Side-chain recognition between a nanobody and a YlxR domain protein

The target is a YlxR domain-containing protein from Bowdeniella nasicola, and the chain shown may be one domain of it.

Target sequence: MSDVVHVPERTCVGCRTRAPRDQLIRFVLREGRACYDPQAAASGRGAWLHPDETCRQAALRNRGMSRAFRTQVLAIDEITQ

Starting nanobody (VHH) sequence: QVQLVESGGGLVQPGGSLRLSCAASGFIFSISIVNWYRQVPGQGLEWVTSINKDGDTRYADSVKGRFTVSRDNPKSTVSLQMNSLKPEDTGVYYCMAIEMVPGFKIHWGQGTQVTVSS

This is the structural model for those sequences.
Amino acid sequence: MSDVVHVPERTCVGCRTRAPRDQLIRFVLREGRACYDPQAAASGRGAWLHPDETCRQAALRNRGMSRAFRTQVLAIDEITQ
Amino acid sequence: QVQLVESGGGLVQPGGSLRLSCAASGFIFSISIVNWYRQVPGQGLEWVTSINKDGDTRYADSVKGRFTVSRDNPKSTVSLQMNSLKPEDTGVYYCMAIEMVPGFKIHWGQGTQVTVSS
């Protein structure tokens, strides 16, 4: 069994708890849209979310994407580049 | 009812190949982004690859050049061809779809075991 390498933690915008970033999915802001970034490599501020129904619903209810990006998020989309 | 069903897992020797399949039903597959994740018990999920609605693919560095993801929208399936398998590729492989409808939806399969060992 290999040693676990340190993984940076991020705060889930749904449940607002910290988790290793490899347990979360990333969105970036593009033109007012929160865009899913599967490689977690796109430039800019990221919003991080547990990819489950509970945290998805919590993020929608608490405007977690808008809070994370410090602006109103109008839609969810897919990153194009 | 939403389903994602993975298949094609098994035991293979190092250097071998496997082809996984993920069959989808109950949601709009053609507008979904599909991901493969893997998990060693007791560890977090590791993102492996994704394929978007247009067929654009992305790969984790650890699998780039060895794994190929593809989709067949008429059959609502995604396939993962895994070549040159290594012991560190061992894990439970899950497909996960993000259905790009308003409010987006996240769907998970139940996983298929891949074991790379002699």
């Amino acid at each position: 069994m290999s040693d676990v390498v340190h993984v940076p933690e991020r705060t889930c915008v749904g449940c607002r708890t910290r988790a290793p970033r490899d347990q979360l999915i990333r969105f970036v802001l593009r033109e007012g849209r929160a865009c899913y970034d599967p490689q977690a490599a796109a430039s800019g501020r990221g919003a991080w979310l547990h990819p489950d129904e509970t945290c998805r619903q919590a993020a929608l209810r608490n405007r977690g994407m808008s809070r994370a990006f410090r602006t109103q998020v109008l839609a969810i989309d897919e990153i194009t580049q | 009812q939403v389903q994602l069903v993975e298949s094609g897992g098994g035991l293979v020797q190092p250097g071998g190949s496997l082809r996984l399949s993920c069959a989808a039903s109950g949601f709009i597959f053609s507008i979904s982004i599909v991901n493969w994740y893997r998990q060693v018990p007791g560890q977090g999920l590791e993102w492996v690859t994704s394929i978007n609605k247009d067929g654009d693919t992305r790969y984790a560095d650890s699998v780039k050049g060895r794994f190929t993801v593809s989709r067949d929208n008429p059959k609502s399936t995604v396939s993962l061809q895994m070549n040159s398998l290594k012991p560190e590729d061992t894990g439970v492989y899950y497909c996960m779809a993000i259905e790009m409808v308003p409010g987006f939806k996240i769907h998970w399969g139940q996983g298929t075991q891949v074991t790379v060992s002699s």

The site combines target strand residues (I25, F27, Y36, L49 and I76 to E78), helical residues (D22, E53, R56 and L60) and loop residues (P38, Q39, P51, I79 and Q81). The nanobody meets it with all three CDR loops and part of its framework. Numbering runs sequentially along each chain rather than by an antibody scheme, and every substitution is in the binder. All structures and effects described here come from prediction and a computed assessment of the interface, not from measurement.

1. K105E, in CDR3, is predicted to improve binding. The lysine holds a positive charge close to target R56, whereas the glutamate only grazes that arginine. Since no salt bridge forms, relief of repulsion is the likely benefit. Binder F104 also gains contact with target L60 but loses a backbone hydrogen bond to R56, and binder M100 leaves target I76. This design becomes the parent sequence, on which new substitutions are made and judged.

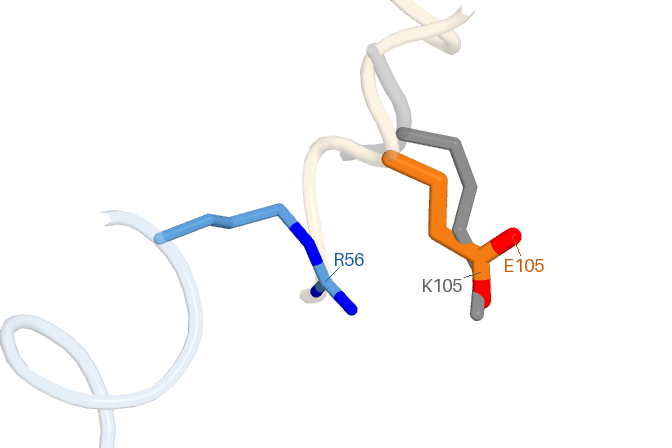
K105E beside target R56, with the old side chain in gray, the new one in orange and the target in blue. Dashes in these pictures mark polar contacts in a single prediction; a bond that most other predictions lack is treated as absent in the text.

2. R58Y, F104A and E105K together score far below the parent sequence. In the parent, R58 of CDR2 hydrogen-bonds to the backbone of target I79, and F104 of CDR3 lies against target L49, R56, L60 and I76. The variant cannot be placed reliably. Loss of the arginine, removal of the ring and return of the positive charge at 105 could each contribute.

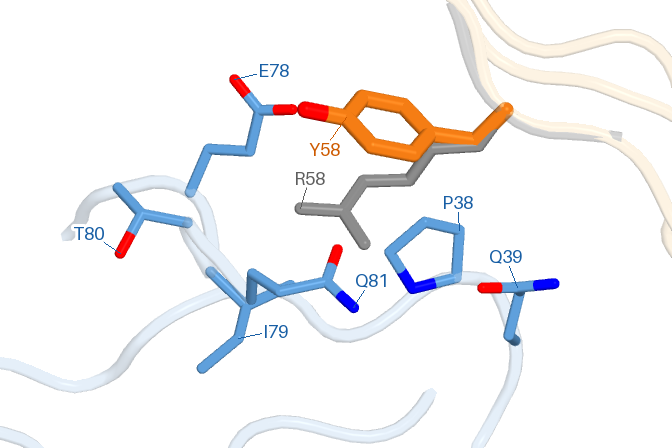
R58Y, overlaid on the parent pose, with target P38, Q39 and E78 to Q81.

3. The combination N52M, Y59F and F104K is strongly disfavored by the calculation. In the parent's CDR2, N52 hydrogen-bonds to target E78, and Y59 makes a backbone hydrogen bond to target Q39. No dependable pose emerges for the variant. A lysine would plausibly suit the largely hydrophobic surroundings of binder position 104 poorly, but its effect is not isolated.

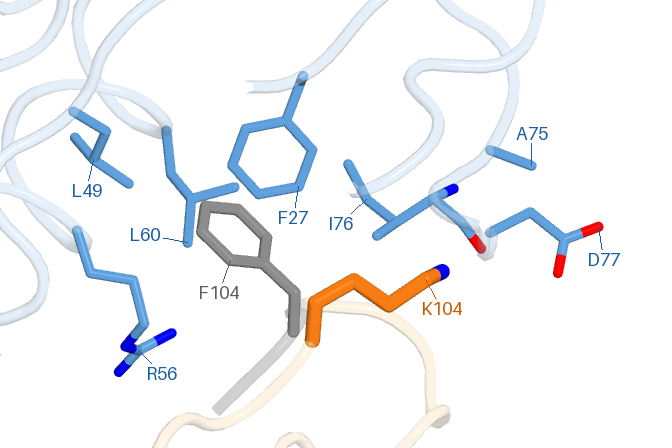
F104K, overlaid on the parent pose, among target F27, L49, R56, L60 and I76.

4. N52R alone is predicted to impair binding greatly. The arginine replaces the hydrogen bond to target E78 with a salt bridge, and reaches target I79 to pack against it and bond to its backbone. Binder R58 loses its own bond to that backbone. The two arginines may compete, although the contacts do not explain so large a penalty.

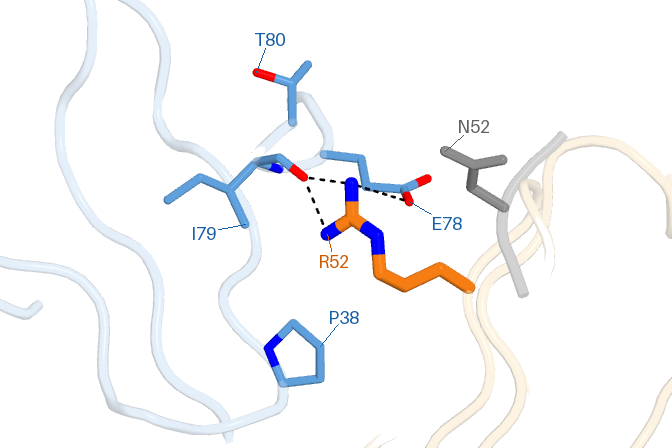
N52R with target P38, E78, I79 and T80.

5. With I33Y, S50K and F104L, the design scores far below the parent sequence. Originally I33 of CDR1 rests on target Y36 and E78, and S50 of CDR2 on target P38. The larger replacements may crowd these contacts, while leucine at 104 lacks the flat aromatic face. The variant's placement is too uncertain to distinguish these explanations.

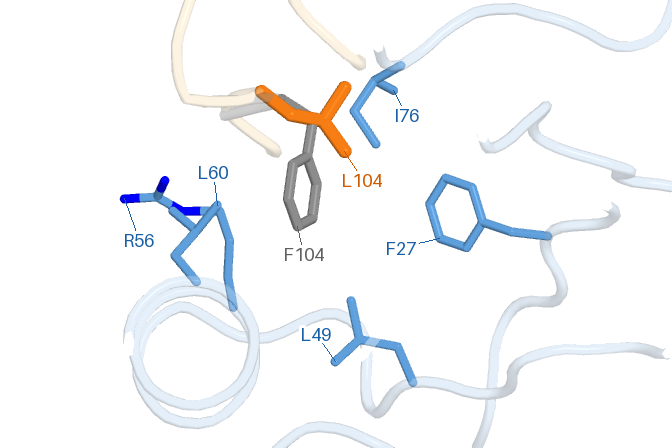
F104L, overlaid on the parent pose, with target F27, L49, R56, L60 and I76.

6. F104W by itself is heavily disfavored. Phenylalanine fits against target L49, R56, L60 and I76, but with tryptophan the complex has no reliable arrangement. Both side chains are aromatic and hydrophobic, which suggests that this pocket also selects for size and shape.

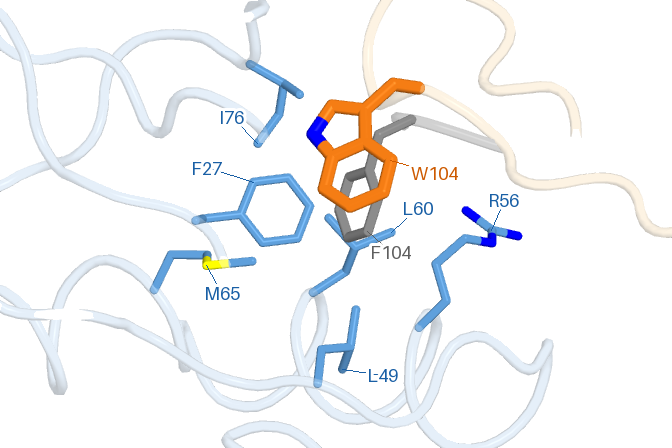
F104W, overlaid on the parent pose, with target F27, L49, R56, L60, M65 and I76.

7. N52T, Y59H and F104K are predicted to impair binding severely. They alter the binder residues facing target E78, Q39 and the L49 pocket, respectively, and leave the pose unresolved. As in design 3, a charge replaces the phenyl ring and the asparagine is lost, so the causes remain entangled.

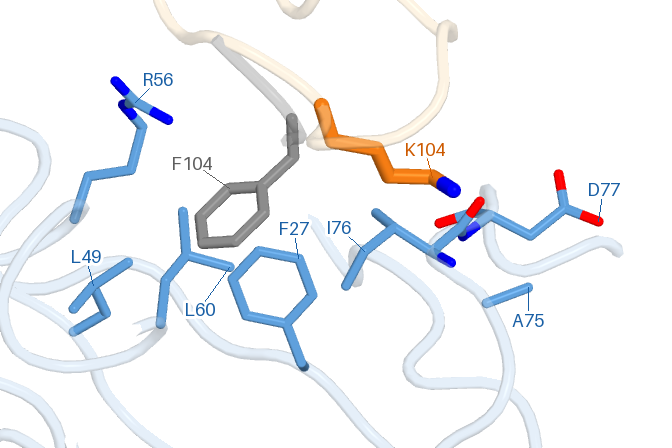
F104K of this design, overlaid on the parent pose, near target F27, L49, R56, L60 and I76.

8. S50A, G103L and I106L score below the parent sequence. Binder A50 still touches target P38. In CDR3, L103 gives up the glycine's backbone hydrogen bond to target R56, while L106 keeps target P51 and adds R56. Binder M100 regains target I76 and F104 its backbone bond to R56, but hydrogen bonds from binder Y37 to target Y36 and from binder R58 to target I79 disappear. The losses may outweigh the gains, though no single substitution can be blamed.

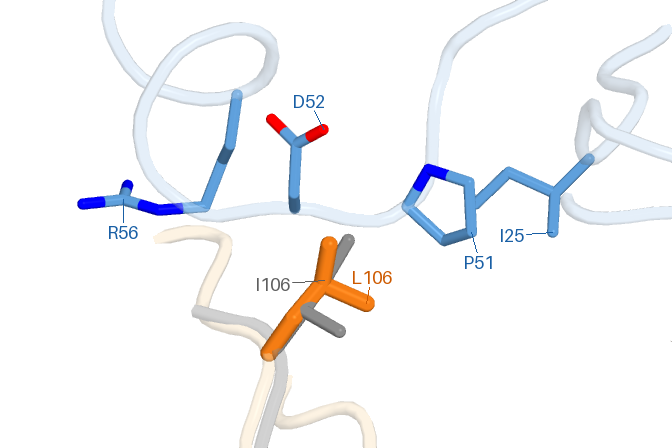
I106L with target I25, P51, D52 and R56.

9. Y59F, M100F and G103L are favored by the calculation, and all three join K105E in the parent sequence. In CDR3, M100 touches target D77 and E78, whereas F100 also covers Y36 and I76. Binder F59 retains the backbone bond to target Q39, which needs no hydroxyl. L103 makes no lasting contact, but target R56 now has a backbone bond with binder F104 and a salt bridge with E105. Against this, E105 approaches the like-charged target E53, binder N52 packs less on target E78, and binder R58 loses its bond to target I79. Broader packing by the F100 ring is a plausible source of the gain, but it is not tested separately.

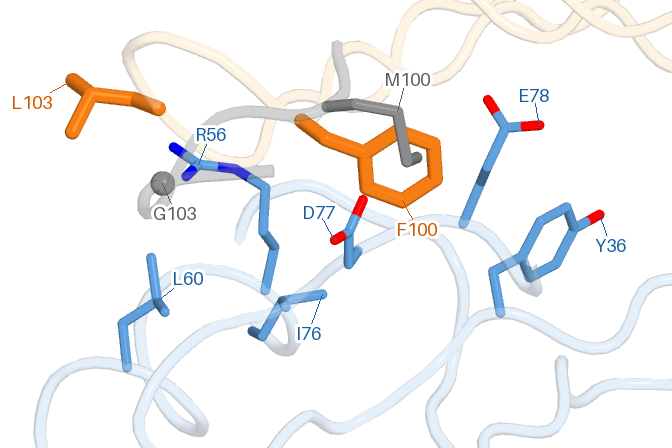
M100F and G103L with target Y36, R56, L60, I76, D77 and E78.

10. N35L, in CDR1, scores far below the new parent sequence. Asparagine both packs against target Y36 and hydrogen-bonds to it, while the similarly sized leucine hardly reaches it. Binder W47 and S50 lose target P38, and binder L45 loses its main-chain bond with target D22. Added contacts from binder I33 to target E78 and binder I106 to target R56 do not compensate. The small amide probably helps to seat this face of the nanobody.

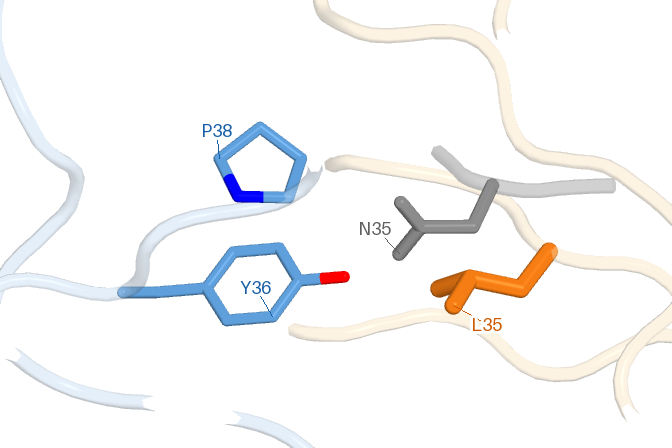
N35L with target Y36 and P38.

11. The calculation strongly disfavors R58V, F59L and E105I. In the parent, R58 only brushes the target, F59 has its backbone bond to target Q39, and E105 pairs with target R56. Isoleucine cannot form that salt bridge, but without a trustworthy pose its share of the penalty is unknown.

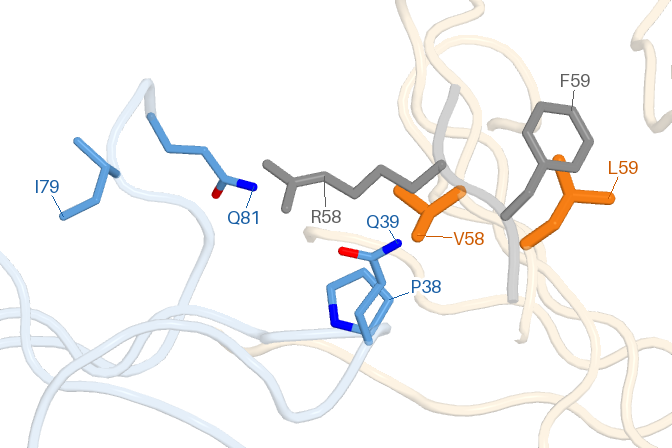
R58V and F59L with target P38, Q39, I79 and Q81.

12. F100I, F104V and I106Y are predicted to impair binding greatly. These substitutions remove the CDR3 rings that contact target I76 and its neighbors, and enlarge the side chain on target P51. The variant finds no convincing placement, perhaps because smaller, branched side chains cannot cover the surface that the rings do.

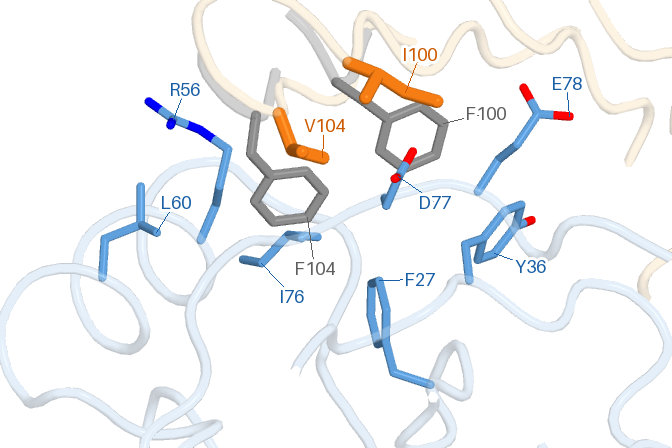
F104V and F100I, overlaid on the parent pose, with target F27, Y36, R56, L60 and I76 to E78.

13. A design carrying I33L, K53M and R58F scores far below the parent sequence. Binder I33 packs against target Y36 in the parent, while K53 of CDR2 skims target E78 and R58 is similarly peripheral. The new pose is uncertain. Losing two positive charges near an acidic stretch of the target may matter, as may the changed shape at 33, but the contacts offer little explanation.

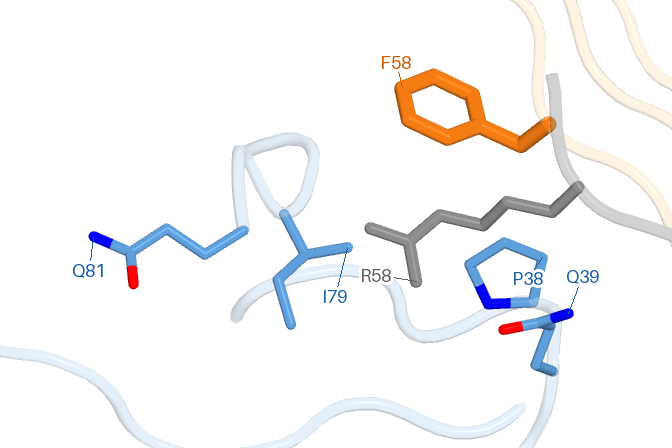
R58F with target P38, Q39, I79 and Q81.

14. N35F, N52I and I106F are heavily disfavored. F35 packs against target I25 and Y36, I52 against target P38, and F106 spreads from target P51 to I25, L49, D52 and R56. However, the asparagines' hydrogen bonds to target Y36 and E78 vanish, and the nanobody shifts. Binder R58 and M96 find new contacts, while framework L45 loses target D22 and W47 loses target P38 and Q39. Extra hydrophobic contact seems a poor exchange for the original polar bonds and seating.

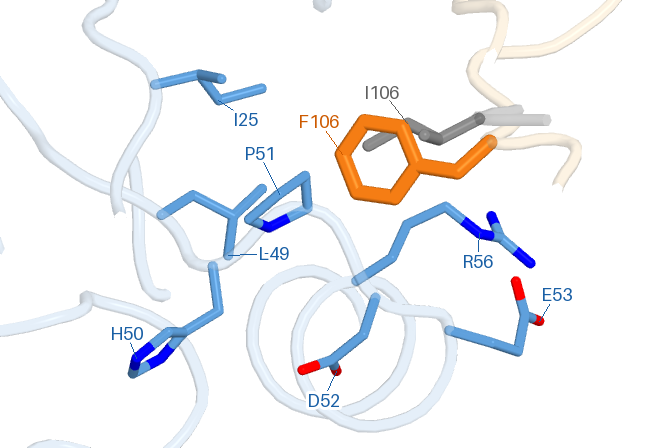
I106F with target I25, L49 to E53, and R56.

15. N35Q, R58N and F104H are predicted to impair binding severely. Glutamine lengthens the side chain that bonds to target Y36, asparagine shortens a peripheral one, and histidine offers a smaller, more polar ring to the pocket around target L49. The first and last changes are plausible causes, but no reliable pose is available to check them.

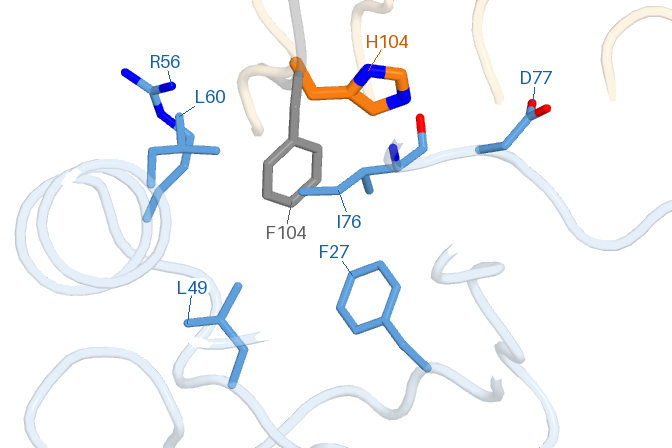
F104H, overlaid on the parent pose, with target F27, L49, R56, L60, I76 and D77.

16. F104Y alone scores far below the parent sequence. Tyrosine retains contact with target F27, L49, R56 and I76, along with the backbone bond to R56, but loses L60. Binder E105 no longer lies near target E53 or forms its salt bridge with R56. The added hydroxyl may be hard to accommodate, disturbing both the ring and its neighbor.

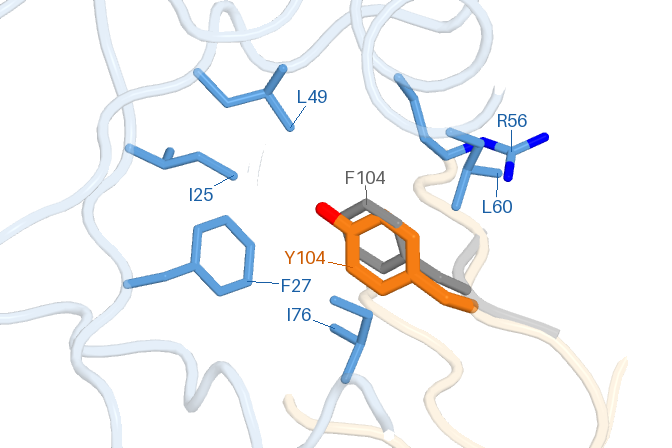
F104Y with target I25, F27, L49, R56, L60 and I76.

17. I106V is disfavored by the calculation. Valine still rests on target P51, and binder I33 gains contact with target E78, so no lost contact accounts for the result. With one carbon fewer, valine may fill the space beside the proline less completely.

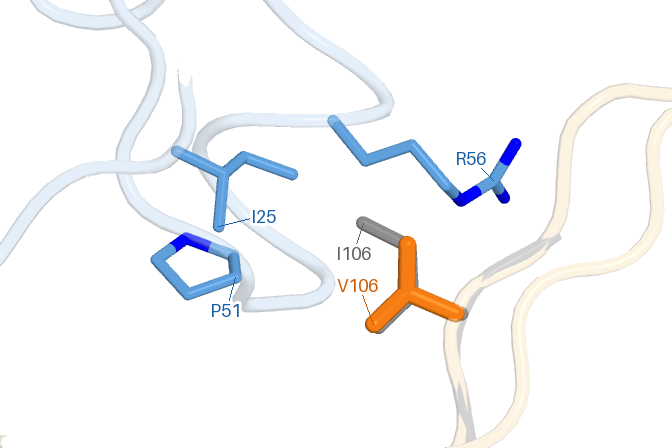
I106V with target I25, P51 and R56.

18. F59W leaves predicted binding essentially unchanged, and the parent sequence is retained. The backbone hydrogen bond to target Q39 persists, consistent with an interaction that depends little on which of these rings is present.

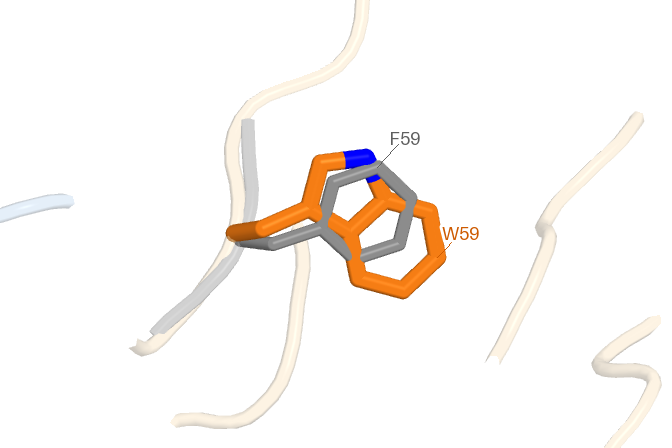
F59W, with no target residue close enough to be drawn.

The best sequence overall is design 9, which carries Y59F, M100F, G103L and K105E. It scores far above the starting nanobody, and its interface is predicted with confidence.

Final sequence: QVQLVESGGGLVQPGGSLRLSCAASGFIFSISIVNWYRQVPGQGLEWVTSINKDGDTRFADSVKGRFTVSRDNPKSTVSLQMNSLKPEDTGVYYCMAIEFVPLFEIHWGQGTQVTVSS

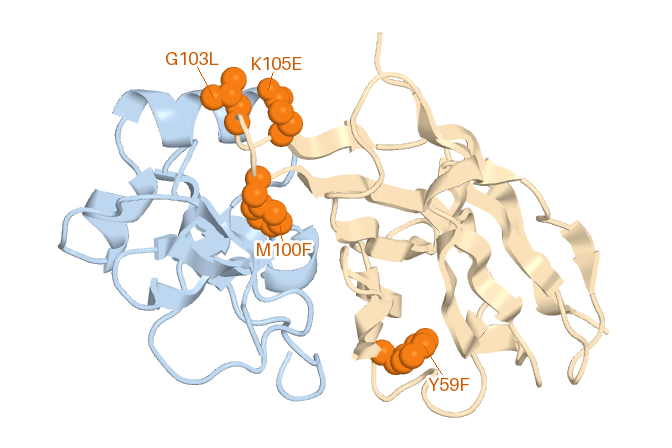
The final complex, with the target in pale blue, the binder in pale orange and side chains that differ from the start as orange spheres.

The predictions favor a binder that places phenylalanine at 104, in the pocket of target F27, L49, R56, L60 and I76; even tyrosine and tryptophan are strongly disfavored there. They favor asparagines at 35 and 52, hydrogen-bonded to target Y36 and E78, glutamate over lysine at 105 beside target R56, and isoleucine over valine at 106 on target P51. Phenylalanine at 100 extends the packing across target Y36 and I76, although it is favored only as part of a combination. Binder position 59 accepts either phenylalanine or tryptophan. Binder I98 and framework L45, W47 and W108 also contact the target, but no alternatives are tested.

The calculations argue against resizing the ring at 104 or making it polar, putting leucine at 35 or arginine at 52, and placing positive charge next to target R56. An added salt bridge or a wider hydrophobic contact does not assure better predicted binding when existing hydrogen bonds or framework contacts are displaced.